# Substitutions in a minibinder against ribonuclease R

The target is ribonuclease R from Gammaproteobacteria, possibly a single domain of it.

Target sequence: MSKDPFQEREAEKYENPIPSREFILAHLEKREKPASREELAAEMNIQGDEQLEALRRRLRAMERDGQLVFTRRQCYVLPERLDLLAR

Starting binder sequence: SMDRKIALKVAEESLEEFKELLKNGGSDKEIDEVLDKMYAKTPEKYKEGVQNIQEMPGGLKAIIKAAEKFIEELKNQ

Computed backbone of the complex, before any changes:
């Protein structure tokens, strides 16, 4: 069963944690294609208003930190995949 | 250190802004603006602490609690 290997760290900080940054990055690596916030939530089974808001803020912070790129189609992609999309 | 003093001042200012938003029913956009400003003003060494606050599940009360914890950690260094 695939689990977030950082789930315990997240649970120590937060009562209702969402997947770690590391898990989200690994998910996008496996997915290969860009994903919207809504697709990520569905695929990672993130439900609940507090958890969805946390996902929004985490993705926003990951983009600011250069871990993700937000495309014109309102999808997130790993920066290393941009060269493939431009080709 | 100077970076710690700056981070502490920024965090205390941001905490007051979060508390004001809680009192007045601040929007997600207003909360994001305070978080963005806090991140930008915090020295690089301490930005991880701000990142933890930004990514806190829950609403503004959870953000305030996380900010209070961050301030205490800075004071104890």
């Amino acid at each position: 069963m695939s689990k977030d290997p950082f789930q315990e760290r997240e649970a120590e900080k937060y009562e209702n944690p969402i997947p770690s940054r590391e898990f989200i990055l690994a998910h996008l690596e496996k997915r290969e294609k860009p994903a919207s916030r809504e697709e990520l939530a569905a695929e990672m089974n993130i439900q609940g208003d507090e958890q969805l808001e946390a996902l929004r803020r985490r993705l926003r912070a990951m983009e600011r930190d250069g871990q993700l790129v937000f495309t014109r189609r309102q999808c997130y992609v790993l920066p290393e995949r941009l060269d493939l999309l431009a080709r | 250190s100077m970076d710690r003093k700056i981070a502490l001042k920024v965090a205390e200012e941001s905490l007051e802004e979060f508390k004001e938003l809680l009192k007045n029913g601040g929007s997600d956009k207003e909360i994001d603006e305070v978080l963005d400003k806090m991140y930008a003003k915090t020295p690089e060494k301490y930005k991880e602490g701000v990142q933890n606050i930004q990514e806190m599940p829950g609403g503004l009360k959870a953000i305030i609690k996380a900010a209070e914890k961050f301030i205490e950690e800075l004071k104890n260094q």

All structures and outcomes here are computed predictions, with no binding measurements behind them.

## 1. Asp32Phe

Binder Asp32, in helix 2, forms salt bridges with target Arg56 and Arg60 and rests against the latter. Applied to the parent (the best design so far, here the starting binder), Asp32Phe is predicted to disfavor binding. The variant has no reliable bound pose, probably because a neutral ring cannot replace a carboxylate between arginines.

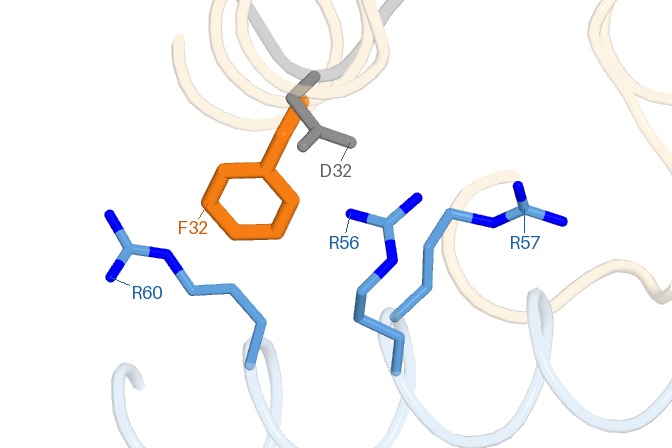
Asp32Phe near target Arg56, Arg57 and Arg60, with the old side chain gray, the new one orange and target residues blue. Here and below, any dashes link polar atoms that lie close in one sampled model; the text counts only contacts that most of the models share.

## 2. Gln51Tyr/Glu55Tyr/Met56Ile

In binder helix 3, Gln51 lies against target Arg21, while Glu55 forms salt bridges with target Arg21 and Arg58 and packs against Arg58 and Ala61. Binder Met56, in the following loop, touches target Tyr14 and hydrogen-bonds to Arg57 through the backbone.

Predicted binding strength for this variant is lower than for the parent. Its position on the target is uncertain. Losing Glu55's charge is a plausible cause, but the three effects cannot be separated.

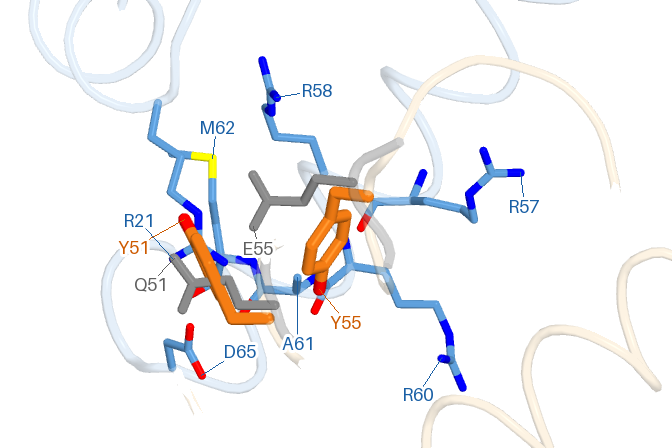
Glu55Tyr and Gln51Tyr, overlaid on the parent's pose, near target Arg21, Arg58 and Ala61.

## 3. Asp32Ser

This substitution puts a small polar side chain where the binder's aspartate pairs with target Arg56 and Arg60. The binder with Asp32Ser is expected to bind less avidly than the parent. No dependable complex emerges. Since both serine and phenylalanine fall short, the missing charge probably matters more than size.

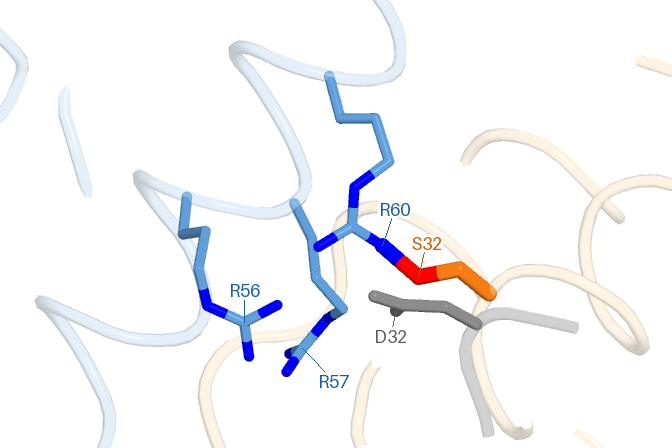
Asp32Ser beside target Arg56, Arg57 and Arg60.

## 4. Glu55Arg

Glu55Arg reverses the charge of the binder residue that bridges target Arg21 and Arg58. In the prediction, it disfavors binding. The variant does not dock convincingly, likely because attraction to those arginines turns into repulsion.

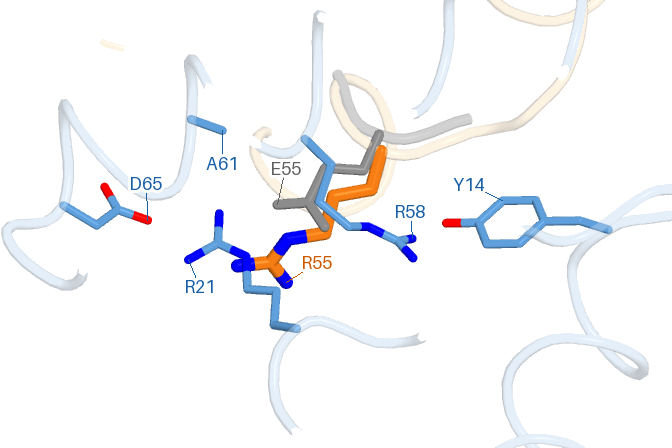
Glu55Arg, overlaid on the parent's pose, near target Arg21, Arg58 and Ala61.

## 5. Leu35Tyr/Gln54Asn/Glu55Gln

Binder Leu35, in helix 2, only grazes target Arg57. Binder Gln54, in helix 3, hydrogen-bonds to target Arg64 and, through the backbone, to Arg57, while its neighbor Glu55 pairs with target Arg21 and Arg58.

Modelled binding strength seems lower than for the parent, and the pose is unresolved. Glutamine keeps glutamate's shape without its charge, which may be enough to explain this, though the shorter Asn54 or bulkier Tyr35 could contribute.

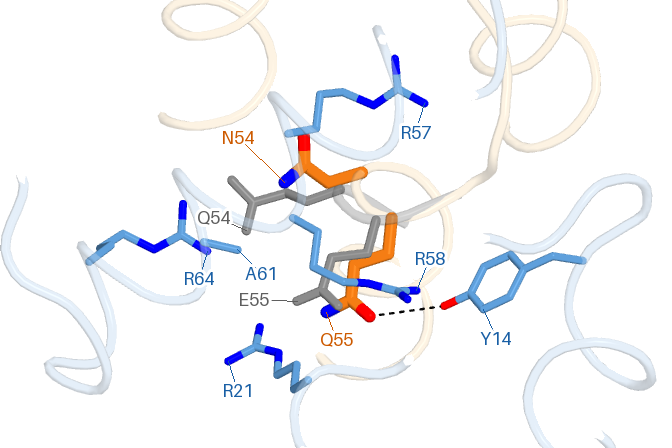
Glu55Gln and Gln54Asn near target Arg21, Arg57, Arg58 and Arg64.

## 6. Asp32Gly/Gln51Arg/Gln54Lys

In the parent, Asp32 pairs with target Arg56 and Arg60, Gln51 leans on target Arg21, and Gln54 hydrogen-bonds to target Arg57 and Arg64. This variant is predicted to bind less avidly than the parent, and no trustworthy arrangement appears. Together, the substitutions remove an acid and add positive charges opposite an arginine-rich surface, probably a poor electrostatic match.

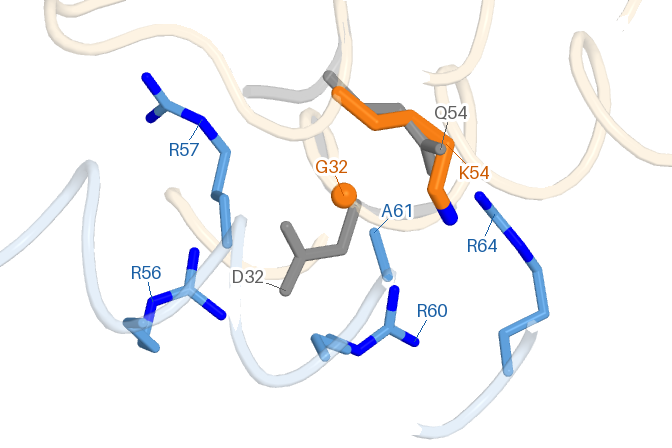
Gln54Lys and Asp32Gly, overlaid on the parent's pose, near target Arg56, Arg57, Arg60 and Arg64.

## 7. Pro57Leu

Binder Pro57, in the loop after helix 3, nestles against target Tyr14, Asn16 and Ala54. Pro57Leu is computed to disfavor binding, leaving no well-defined pose. Proline's rigid ring may both fit this patch and shape the loop, where flanking binder residues Met56 and Gly58 make backbone hydrogen bonds to target Arg57.

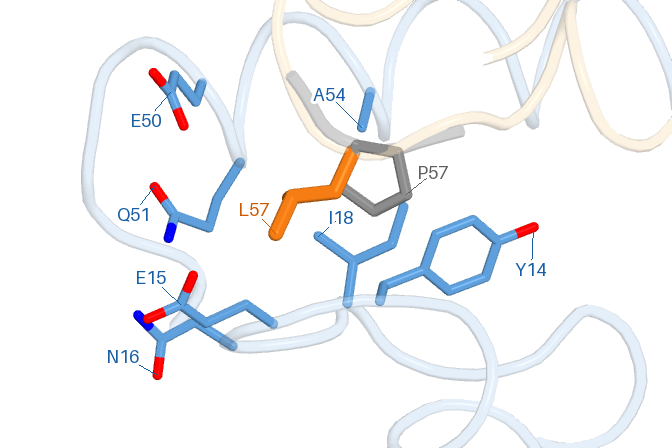
Pro57Leu beside target Tyr14, Asn16, Ile18 and Ala54.

## 8. Gln51Lys/Glu55Lys/Ile63Phe

Binder Gln51 and Glu55 both contact target Arg21, and Glu55 also pairs with target Arg58. Binder Ile63, in helix 4, brushes target Arg57. Predicted binding strength falls below the parent's, and the binder cannot be placed with confidence. Lysines facing arginines are a likely problem, while the effect of Phe63 itself is unknown.

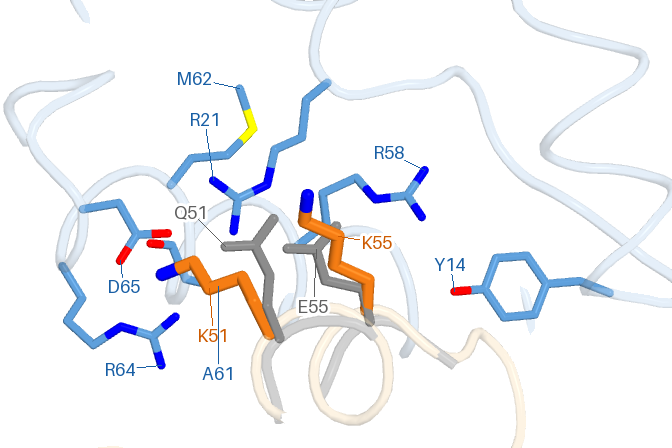
Glu55Lys and Gln51Lys, overlaid on the parent's pose, near target Arg21, Arg58 and Arg64.

## 9. Gln51Ser

This substitution shortens the binder side chain that lies against target Arg21. The binder with Gln51Ser is expected to bind far more avidly than the parent, and it becomes the new parent.

Ser51 hydrogen-bonds to target Arg64, and binder Gln54 now packs against target Arg57 and Ala61. A smaller side chain may let helix 3 seat more snugly. That would fit the results with tyrosine, arginine and lysine here, although each came with other substitutions.

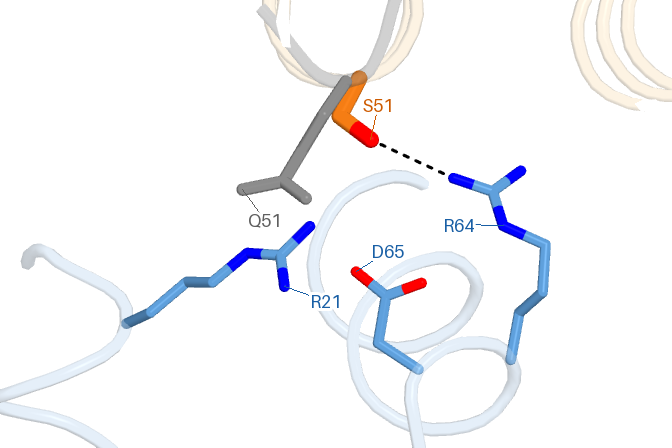
Gln51Ser near target Arg21, Arg64 and Asp65.

## 10. Met56Asn

Binder Met56 touches target Tyr14 and makes a backbone hydrogen bond to target Arg57. Applied to the new parent, Met56Asn is predicted to disfavor binding. Asn56 keeps both interactions, so the contacts do not explain the decline.

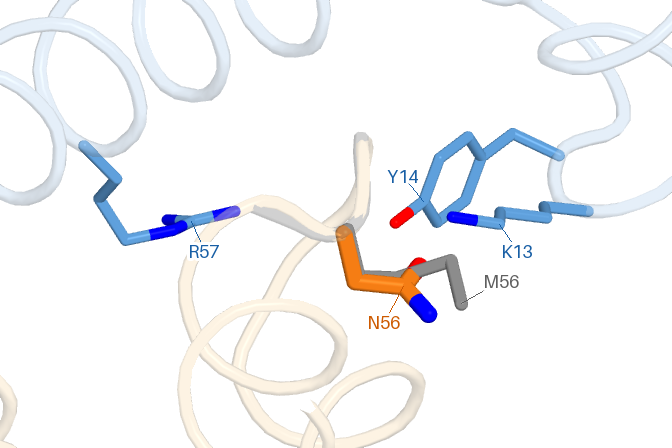
Met56Asn beside target Lys13, Tyr14 and Arg57.

## 11. Asp28Pro/Thr42Met/Met56Asn

Binder Asp28, in helix 2, rests on target Arg56 but sits near the like-charged target Glu53. Binder Thr42, in a loop, has no consistent target contact, and Met56 meets target Tyr14 and Arg57. Computed binding strength seems about level with the parent, which is retained.

Pro28 packs against target Glu53, Met42 makes no lasting contact, and Asn56 keeps methionine's partners. Binder Asn52 loses its hydrogen bond to target Lys13, and binder Pro57 leaves target Ala54. Relief of repulsion at position 28 may offset the cost of Asn56, but no variant tests Pro28 alone.

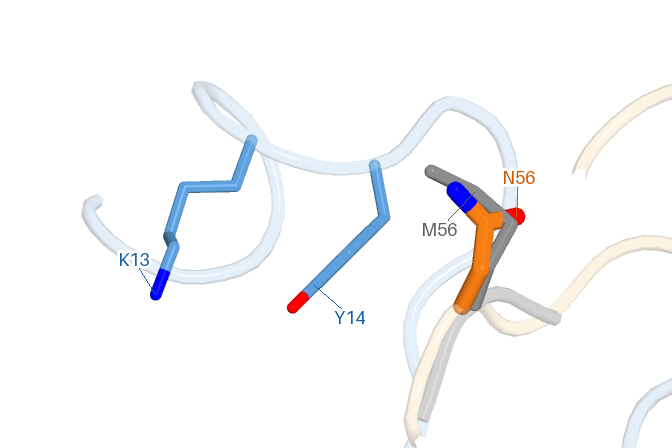
Met56Asn near target Lys13 and Tyr14.

## 12. Glu55Arg

The reversal at binder Glu55, which still bridges target Arg21 and Arg58, now comes alongside Ser51. This variant is expected to bind far less avidly than the parent. It has no credible pose, suggesting that the serine's hydrogen bond cannot make up for a positive charge among arginines.

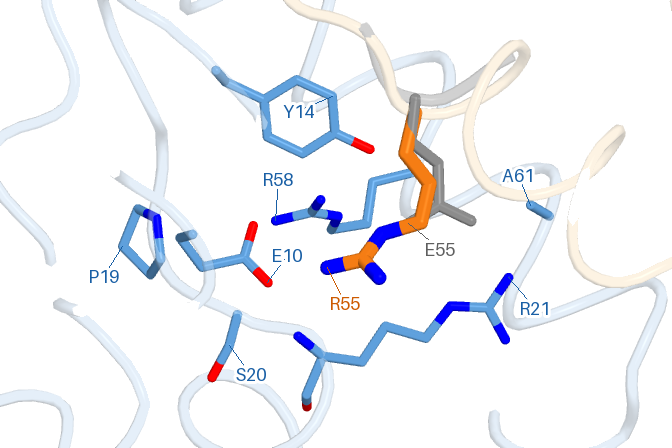
Glu55Arg, overlaid on the parent's pose, near target Tyr14, Arg21, Arg58 and Ala61.

## 13. Glu55Leu

Besides its salt bridges, binder Glu55 packs against target Arg58 and Ala61. Glu55Leu is predicted to disfavor binding strongly, and the complex is again poorly defined. Leucine could offer packing without charge repulsion, so the result suggests that the carboxylate itself is needed.

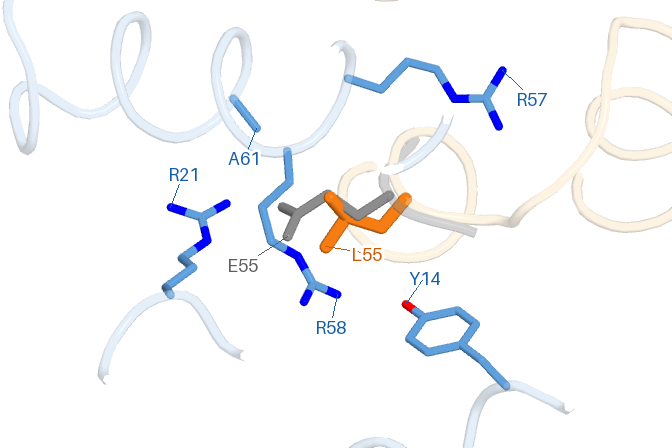
Glu55Leu beside target Arg21, Arg58 and Ala61.

## 14. Asp32Ser/Tyr39Trp/Ser51Tyr

Binder Asp32 pairs with target Arg56 and Arg60. Binder Tyr39, in helix 2, lies against target Arg64 and hydrogen-bonds to target Asp65, while binder Ser51 hydrogen-bonds to that same Arg64.

Modelled binding strength is far lower than for the parent, with no settled pose. Asp32Ser was already unfavorable alone, and larger rings may crowd target Arg64, but their shares are unclear.

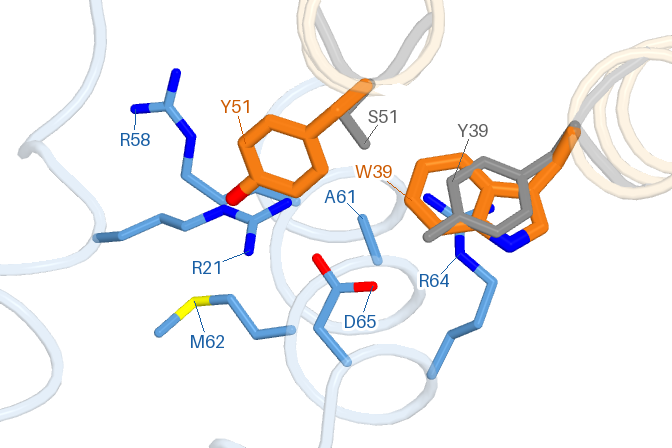
Ser51Tyr and Tyr39Trp, overlaid on the parent's pose, near target Arg21, Arg64 and Asp65.

## 15. Asp28Glu/Tyr39Ile/Asn52Lys

Binder Asp28 sits by target Glu53 and Arg56, and Tyr39 contacts target Arg64 and Asp65. Binder Asn52, in helix 3, hydrogen-bonds to target Lys13 and, through the backbone, to Tyr14. The variant is predicted to bind far less avidly than the parent.

Glu28 gains a salt bridge to target Arg56 but stays near Glu53. Ile39 keeps the packing on target Arg64 without the bond to Asp65, and Lys52 finds no steady partner. Binder Ser51 gains a hydrogen bond to target Arg21, while binder Pro57 loses target Asn16. The losses, perhaps with repulsion between Lys52 and target Lys13, apparently outweigh the gains.

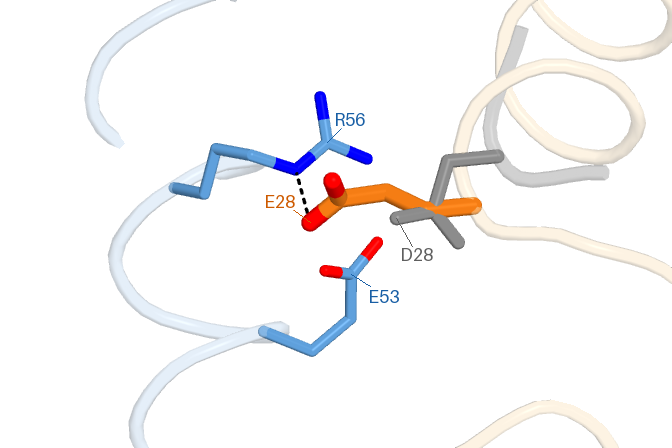
Asp28Glu beside target Glu53 and Arg56.

## 16. Leu21Ala/Asp28Pro/Met56Asn

Binder Leu21, in helix 1, has no persistent target contact. Binder Asp28 lies by target Glu53 and Arg56, and Met56 by target Tyr14 and Arg57. Together, these substitutions are predicted to favor binding, and all three are carried forward.

Ala21 likewise makes no steady contact, and Pro28 packs against target Glu53. Asn56 keeps the backbone bond to target Arg57 but not the Tyr14 contact, and binder Pro57 loses target Ala54. Removing the acid near Glu53 may help, yet variant 11 did so without a net gain. The contacts do not explain the difference, and no single substitution can take the credit.

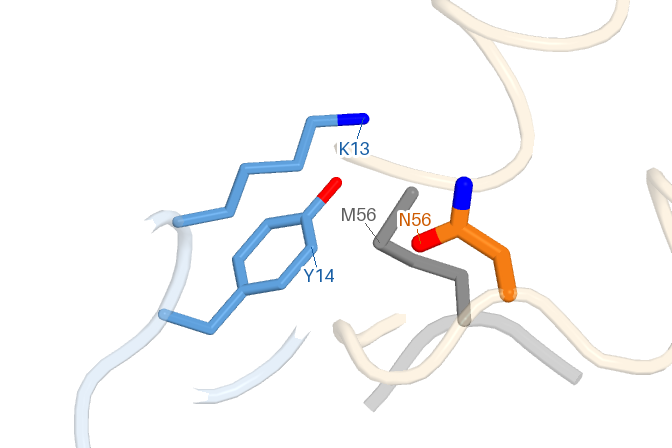
Met56Asn near target Lys13 and Tyr14.

## What the predictions favor for this target

The best design overall is Leu21Ala/Asp28Pro/Gln51Ser/Met56Asn, which has a confidently modelled interface and is predicted to bind far better than the starting binder.

Final sequence: SMDRKIALKVAEESLEEFKEALKNGGSPKEIDEVLDKMYAKTPEKYKEGVSNIQENPGGLKAIIKAAEKFIEELKNQ

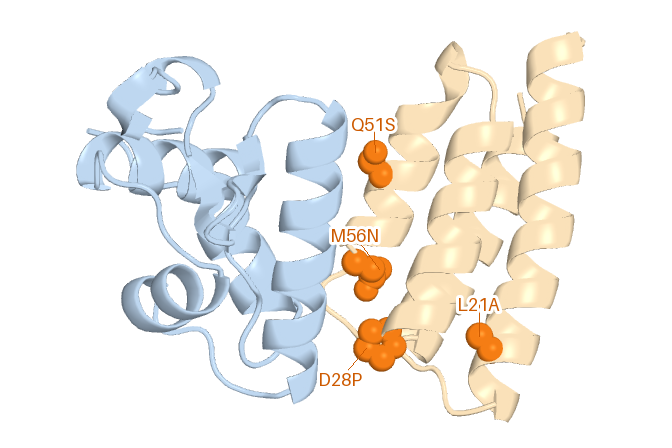
The final complex, with the target pale blue, the binder pale orange and side chains that differ from the start as orange spheres.

The predictions favor acids facing the target's arginines. Binder Asp32 pairs with target Arg56 and Arg60, and binder Glu55 with target Arg21 and Arg58, and every variant replacing either fares worse. Binder Asp36 also pairs with target Arg60, though it is never varied.

At binder position 51, a small hydrogen-bonding serine gives the clearest gain. It shares target Arg64 with binder Tyr39 and Gln54, whose aromatic and amide side chains are replaced only in combinations. The binder loop favors Pro57 against target Tyr14, with backbone bonds from positions 56 and 58 to target Arg57, on which binder Ile63 also packs. A neutral proline at binder position 28 appears compatible with target Glu53, though its own benefit is unproven.

The predictions argue against neutralizing binder Asp32 or Glu55, bringing positive charge toward the target's arginines, and, more tentatively, placing a bulky side chain at binder position 51.